Researcher: The target is a terminase from a viral metagenome, possibly just one domain of it: MTYTKTFNPEKFAPIASVLEQLQALVPGEKLTISLKTKAEQTNLRWLVYDWLHHMGLKEVFRLRVEDLGLEIKRRIEPEFEINISSPIGKAHLDKLLKETITSSEPIEFLRSKKEAGKINAEEFGWLLGKYDKIMA

The starting design is an 82-residue minibinder: SEEEAVRSLIEVIDRLQSSGESLKEKAREFYAALKASAGGSEAAASVLEYEGEEDFEEMIQNPEQFEVLLNNVRSKFEDYLQ

Here is the predicted structure of the unmutated complex.
């Protein structure tokens, strides 16, 4: 899901160094940034958050505000905070995603699972969204 | 339409940036406008996710912080309308 119709990379130019550093993080590592004012903290937090949402990476990184600082941690595993109802669970969603990637007809594979009642509408949307990002 | 909602929110931002109202009143008005538009605008809904519904007006602690927030939200909405 995106915030805008068009990605505008120039809006993020002022934080390019931060974005380079967070992308270089190894899983489990953190980047800590000290700032001098609440205004600077708000600006950096907003831009990083907006960039992560646009890039589909909000599940990969965790932002935490501490006083006037910002801590960005790369999660140790592809940990998703699933904001969907998933009766089959994360492990089965991951298995289905792998099967979708190797399917000769990925979208029909997912649709048939939904029509058969094996996944619900939210799980279908989650799987399709993940598939689209992997194959982009 | 979502484009009309986004343009309306930009107009609200413009008014609040030139208004003499107190910081608390400005924050309350902005939050109310976002909430009213969130059902019809994904862009507006995403701003509420960032700031949280119940604490938005409490999170804004000084005029400089609020101005930065408005500028960032304005930029997001302008990008949507390109």
């Amino acid at each position: 899901m995106t915030y805008t119709k068009t990605f505008n990379p120039e809006k993020f130019a002022p934080i390019a160094s931060v974005l380079e550093q967070l992308q270089a993080l190894v899983p489990g590592e953190k980047l800590t940034i000290s700032l001098k004012t609440k205004a600077e903290q708000t600006n950096l937090r907003w831009l990083v958050y907006d960039w992560l949402h646009h890039m589909g990476l909000k599940e990969v990184f965790r932002l935490r505000v501490e006083d006037l600082g910002l801590e960005i941690k790369r999660r140790i595993e592809p940990e998703f905070e699933i904001n969907i109802s998933s009766p089959i669970g994360k492990a089965h969603l991951d298995k289905l995603l792998k099967e979708t990637i190797t399917s000769s007809e990925p979208i029909e594979f997912l649709r048939s699972k939904k029509e058969a009642g094996k996944i619900n509408a939210e799980e279908f949307g989650w799987l399709l969204g993940k598939y689209d990002k992997i194959m982009a | 339409s979502e484009e009309e909602a986004v343009r309306s929110l930009i107009e609200v931002i413009d008014r609040l940036q030139s208004s003499g109202e107190s910081l608390k009143e400005k924050a309350r008005e902005f939050y109310a406008a976002l909430k009213a538009s969130a059902g019809g605008s994904e862009a507006a809904a995403s701003v509420l996710e960032y700031e949280g519904e119940e604490d938005f007006e409490e999170m804004i602690q000084n005029p400089e912080q609020f101005e930065v927030l408005l500028n960032n939200v304005r930029s997001k909405f302008e990008d949507y309308l390109q």

Which part of the target are we looking at?

Modeller: The site includes the target's N-terminal stretch from Met1 to Lys11, helical residues from Lys38 to His53, and Lys58 in a loop. All structures and binding effects here are computed estimates that only experiments could confirm. The starting design has no reliable pose, so its residues have no contacts to assign.

Researcher: The first candidate has Y50G in binder helix 3, with V68A and Y80F in helix 5. Are these swaps predicted to strengthen or weaken binding?

Modeller: They are predicted to weaken it, and the pose remains uncertain. Glycine can destabilize a helix, but no single swap can be blamed. The start remains the parent sequence, the best so far, on which each candidate is built.

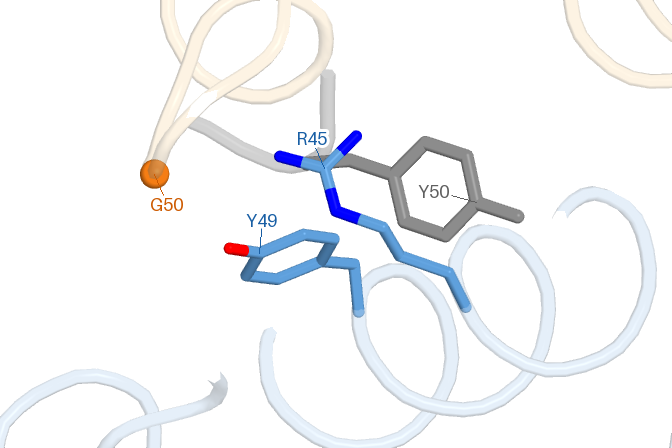
Y50G near target Arg45 and Tyr49, with the old binder overlaid on the new pose; old side chains are gray, new ones orange and target residues blue. Here and below, any dashes link polar atoms that lie close in one sampled model; the text counts only contacts that most of the models share.

Researcher: Would the binder do better or worse after A43P, in helix 3?

Modeller: Neither; predicted binding is similar. There is still no dependable pose, and the swap is not kept.

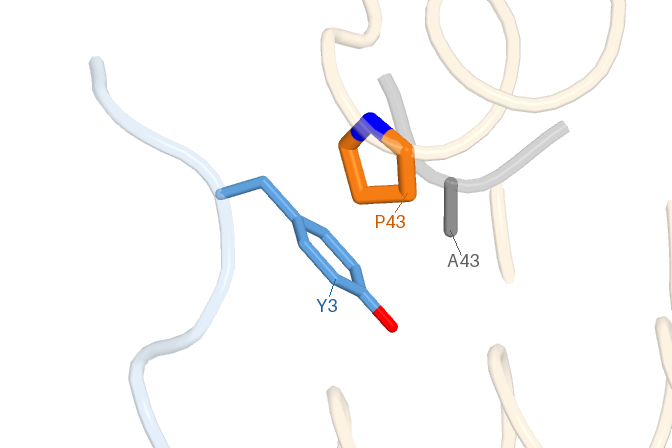
A43P near target Tyr3.

Researcher: How does E42S, in the loop just before that helix, compare with the parent sequence in affinity?

Modeller: It falls short in the prediction and is dropped. Neither version settles on the target, so contacts cannot explain why.

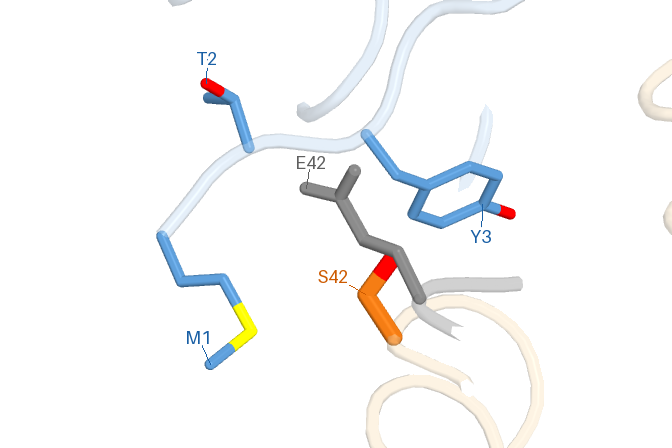
E42S with target Met1, Thr2 and Tyr3.

Researcher: Take E3N in helix 1 with V47N in helix 3. Stronger or weaker?

Modeller: Predicted weaker, again without a clear pose. Asparagine is a poor helix former, which may contribute. Neither swap stays.

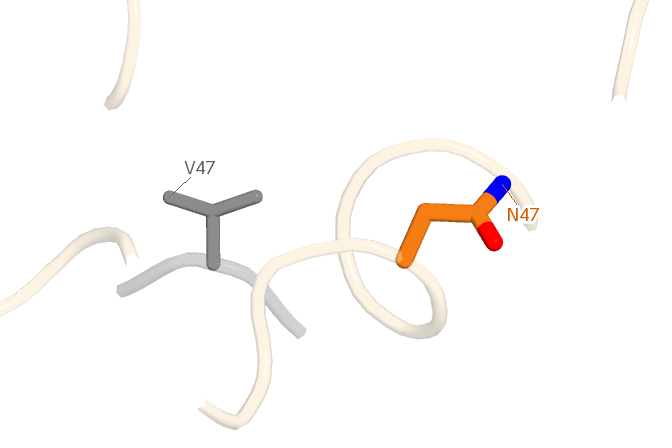
V47N, with the old binder overlaid on the new pose and no target residue near enough to draw.

Researcher: Is binding gained or reduced with E42M in the loop, plus E64N and D79I in helix 5?

Modeller: Reduced, by the computed estimate, so the parent sequence stands. Three acidic side chains go at once, but no trustworthy pose shows whether that matters.

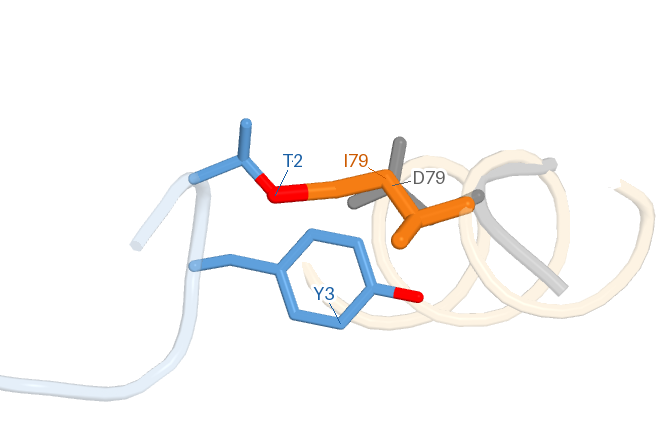
D79I near target Thr2 and Tyr3, with the old binder overlaid on the new pose.

Researcher: Up, down or flat: binding after K76H, in helix 5?

Modeller: Predicted binding is far up, and a confident pose appears. Binder His76 hydrogen-bonds to target Lys5 and rests against Lys5 and Trp46. The old lysine was probably repelled by target Lys5, whereas a mostly neutral histidine can accept a hydrogen bond and offer a ring to the tryptophan. This becomes the parent sequence.

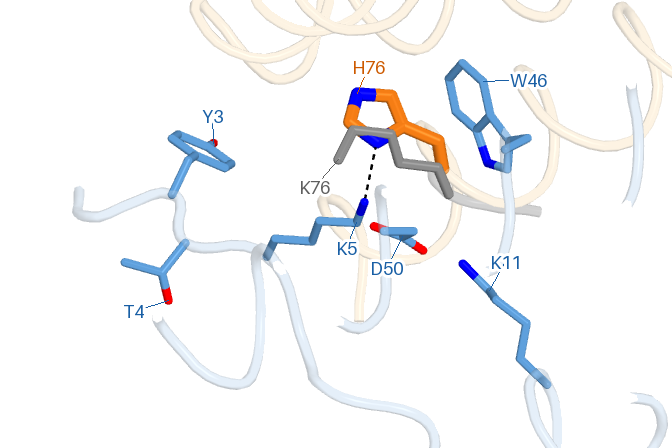
K76H among target Lys5, Lys11, Trp46 and Asp50.

Researcher: Next come E42S, A43P and Y80F together. Binder Glu42 and Ala43 have no lasting contacts, while Tyr80 lies against target Thr4 and Lys5. Do they strengthen or weaken binding?

Modeller: They are predicted to weaken it greatly, and are discarded. Binder Pro43 and Phe80 both meet target Tyr3, and Ser42 grazes it, but binder Glu2 and Glu3 lose their hold on that residue. The trade may be a poor one, despite new contacts with target Ala39 and Trp46.

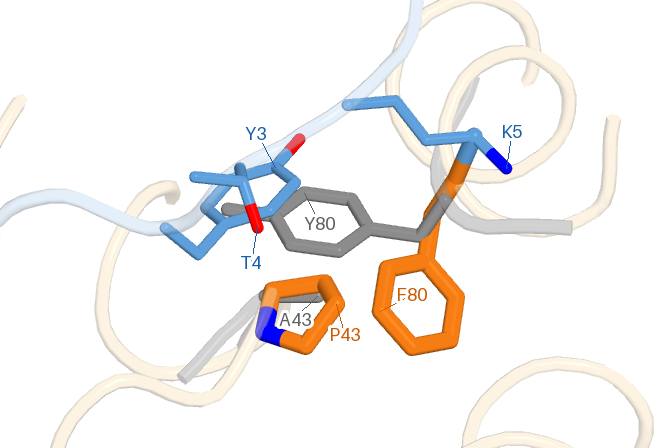
Y80F and A43P with target Tyr3, Thr4 and Lys5.

Researcher: Binder Glu64 touches target Ala39, and Tyr80 touches Thr4 and Lys5. Better or worse after E64F and Y80W?

Modeller: Much worse in the model, with no reliable pose left. Either larger ring might crowd the interface. We keep neither.

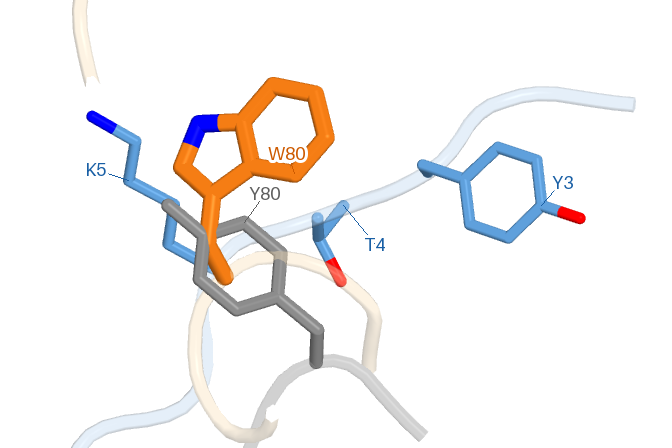
Y80W with target Tyr3, Thr4 and Lys5.

Researcher: How does E42S alone compare with the present parent sequence? Binder Glu42 has no steady partner.

Modeller: Its predicted affinity is lower, so it is set aside. Ser42 finds no partner either. Elsewhere, binder Gln61 leaves target Lys38, while binder Asp55 and Leu69 reach target Arg45 and Trp46. These shifts do not clearly explain the loss.

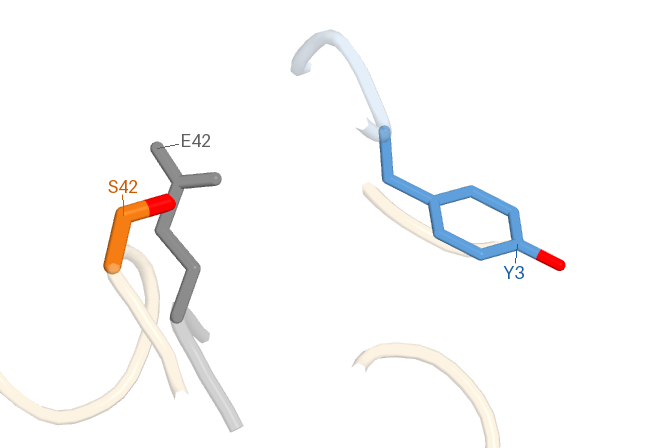
E42S near target Tyr3.

Researcher: Binder Glu2 sits against target Tyr3. Binder Tyr50 contacts Trp46 and makes a backbone hydrogen bond to Arg45. Are E2M and Y50K together stronger or weaker?

Modeller: Much weaker, as predicted, and not retained. Met2 only brushes target Tyr3. Lys50 keeps the old contacts and adds target Tyr49, but binder Gln65 and Tyr80 lose target Thr42 and Thr4. A positive charge near target Arg45 may be unwelcome, though this pair does not isolate it.

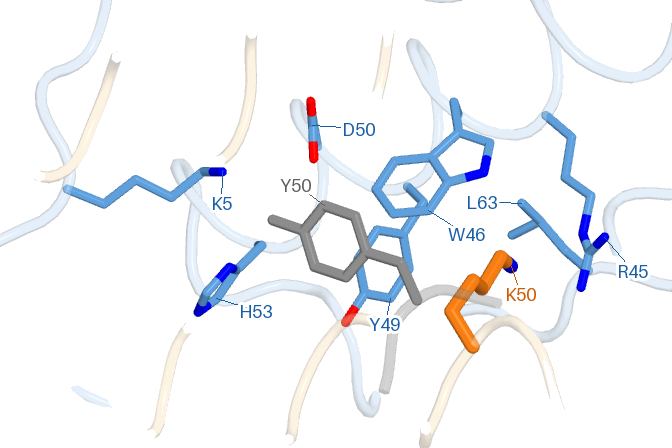
Y50K with target Arg45, Trp46, Tyr49 and Asp50.

Researcher: Now E42Q, N72D and Q82V. Binder Glu42 lacks stable contacts, Asn72 in helix 5 hydrogen-bonds to target Asn43 and touches Trp46, and the terminal Gln82 skims Thr6. Is binding gained or reduced?

Modeller: It is predicted to be sharply reduced, and the pose becomes uncertain, so none carries forward. Aspartate cannot donate a hydrogen bond as asparagine does, and its charge may sit badly against target Trp46. The other swaps could also contribute.

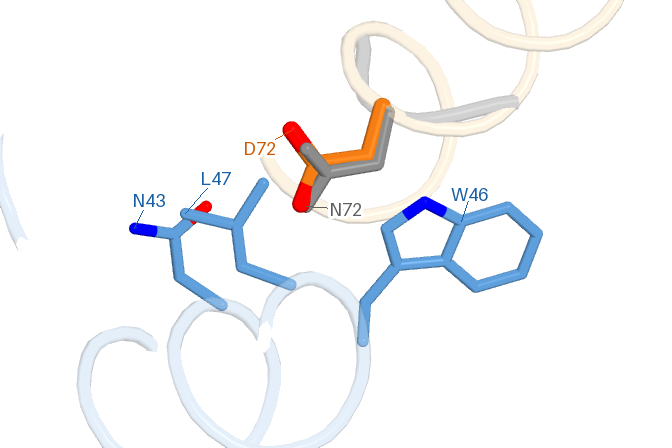
N72D with target Asn43, Trp46 and Leu47, the candidate overlaid on the earlier pose.

Researcher: Binder Glu51, in a loop, forms a salt bridge with target Arg45, and Tyr80 still lies on Thr4 and Lys5. Up, down or flat after E51I and Y80F?

Modeller: Up, in the prediction, and both join the parent sequence. Ile51 gives up the salt bridge and hardly reaches Arg45, while Phe80 packs against target Tyr3 and Lys5. Binder Ser46 gains a backbone hydrogen bond to target Tyr49, and binder Leu69 meets target Thr42. Better nonpolar packing may outweigh the lost charge pair, but the credit is shared.

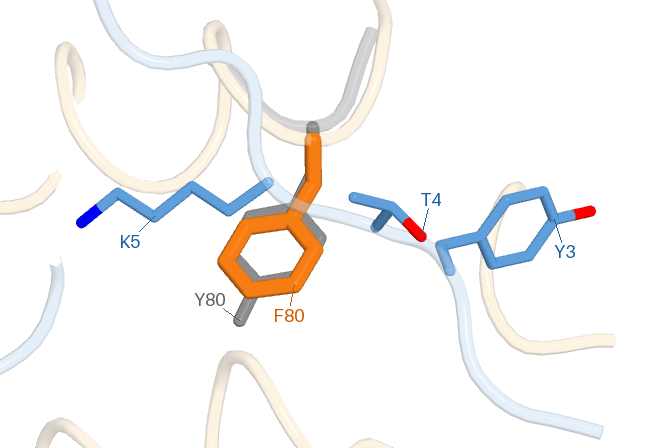
Y80F with target Tyr3, Thr4 and Lys5.

Researcher: Binder Ala43 still has no consistent contact. Does A43P strengthen or weaken binding now?

Modeller: It is predicted to weaken it greatly and is left out. Pro43 makes only glancing contact with target Tyr3, and binder Leu69 loses target Thr42. Proline's rigidity may be costly in this setting, though the contacts explain little.

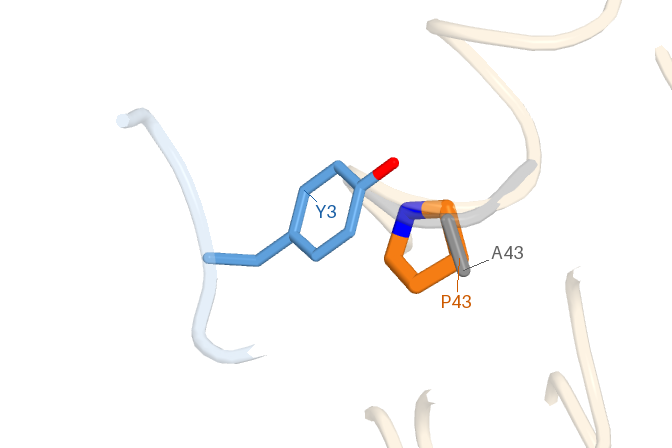
A43P beside target Tyr3.

Researcher: Consider E3D, E42H and Y50R. Binder Glu3 touches target Tyr3, and Glu42 has no regular partner. Binder Tyr50 now hydrogen-bonds to Arg45 and lies against Arg45, Trp46 and Tyr49. Better or worse?

Modeller: Far worse by prediction, with no dependable pose, so the parent sequence stays. Losing a well-packed ring and placing arginine near target Arg45 is a plausible cause, but other swaps accompany it.

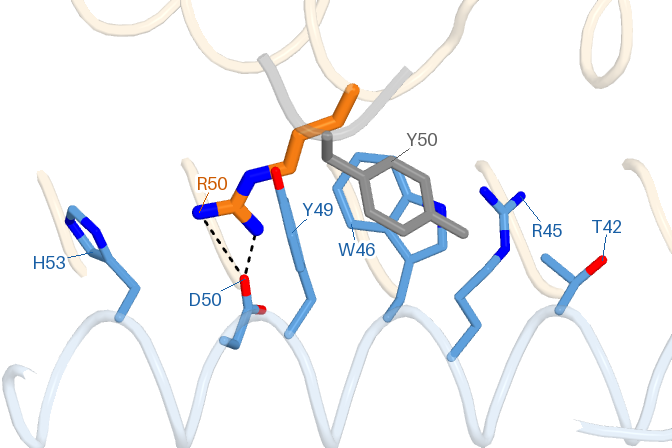
Y50R with target Arg45, Trp46, Tyr49 and Asp50.

Researcher: How does a candidate with E42S, A43P and I51F compare? Binder Glu42 and Ala43 hold no steady contacts, and Ile51 just reaches target Arg45.

Modeller: It outperforms the parent sequence in predicted affinity and replaces it. Binder Phe51 spreads across target Thr42, Arg45 and Trp46, while Pro43 rests on target Tyr3 and Ser42 brushes it. Binder Ser46 hydrogen-bonds to Tyr3, Val47 meets Trp46, and Asp55 pairs with Arg45, although some contacts with Tyr49 and Arg45 go.

Phenylalanine's broad ring plausibly covers this patch better than isoleucine. E42S and A43P never helped alone, which points toward I51F, but it is untested by itself and the three may cooperate.

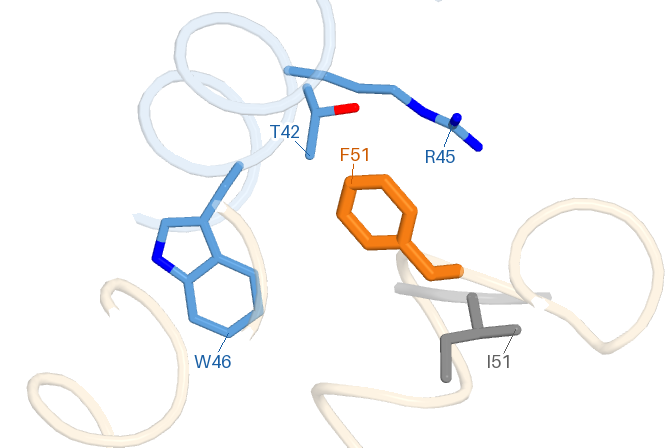
I51F with target Thr42, Arg45 and Trp46.

Researcher: Binder Val47 packs against target Trp46, and Asn62, in a loop, lightly touches Lys38. Stronger or weaker with V47S and N62M?

Modeller: Predicted to be much weaker, with the pose no longer clear. A small polar serine probably covers the tryptophan less well than valine, though N62M may share the blame. Both are dropped.

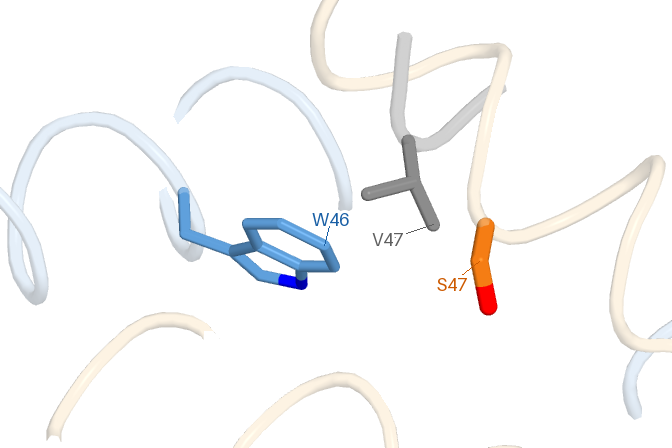
V47S beside target Trp46.

Researcher: Binder Phe51 covers target Thr42, Arg45 and Trp46, and Asp55 in helix 4 forms a salt bridge with Arg45. Is binding gained or reduced with F51D and D55W?

Modeller: Heavily reduced in the model, so neither is kept. Asp51 takes over the salt bridge and hydrogen-bonds to Trp46, while Trp55 lies against target Arg45 and Val65. Some contacts form elsewhere, but hydrogen bonds to target Tyr3 and Lys11 disappear. The site seems to prefer the ring at binder position 51 and the acid at 55.

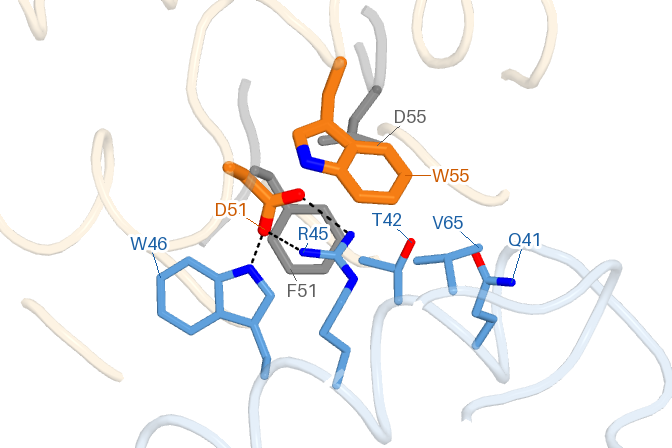
F51D and D55W with target Thr42, Arg45, Trp46 and Val65.

Researcher: Binder Glu49 and Asp55 form salt bridges with target Lys58 and Arg45 respectively, and Gln82 rests on Thr6. Up, down or flat after E49K, D55S and Q82H?

Modeller: Far down in the prediction, and no reliable pose remains. Removing both acids, and turning one positive near target Lys58, probably costs attraction, although the swaps cannot be separated. The parent sequence stands.

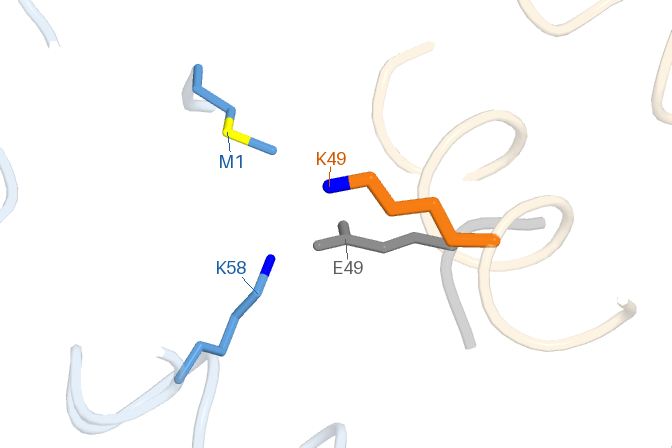
E49K with target Met1 and Lys58, the candidate overlaid on the earlier pose.

Researcher: Which design is best overall?

Modeller: The one that differs from the start by E42S, A43P, E51F, K76H and Y80F: SEEEAVRSLIEVIDRLQSSGESLKEKAREFYAALKASAGGSSPAASVLEYFGEEDFEEMIQNPEQFEVLLNNVRSHFEDFLQ

It is predicted to bind far better than the start, with a confident interface.

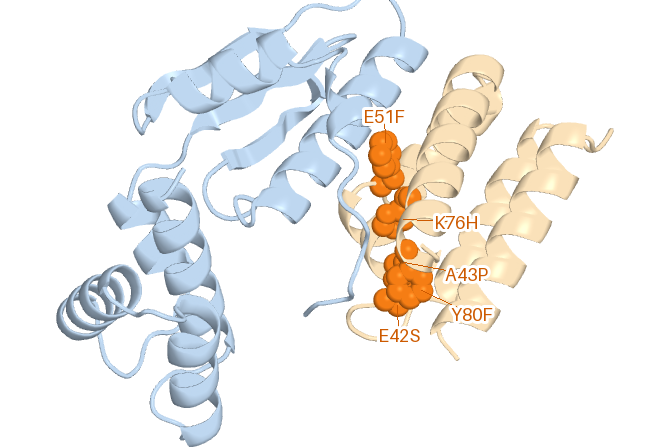
The final complex, with the target pale blue, the binder pale orange and side chains that differ from the start as orange spheres.

Researcher: What does this target want from a binder?

Modeller: The predictions favor surrounding target Trp46 with rings and nonpolar side chains: binder Val47, Tyr50, Phe51, Val73 and His76. Histidine in place of lysine at 76 is the only gain isolated by a single swap. Binder Pro43 and Phe80 pack against target Tyr3, though their benefit seems to depend on the other swaps present.

Around that core, the predictions favor acids facing the target's positive charges: binder Glu49 to Lys58, Asp55 to Arg45, Glu58 to Lys38 and Asp79 to Lys11. Neutral hydrogen bonds complete the interface, from binder Ser46 to Tyr3, Gln65 to Thr42, Asn72 to Asn43 and Ser75 to Lys11.

They disfavor positive side chains at binder positions 49, 50 and 76, small polar ones at 47, acids at 51 and 72, and tryptophan at 55 or 80. Apart from position 76, those warnings come from combined swaps and are less certain.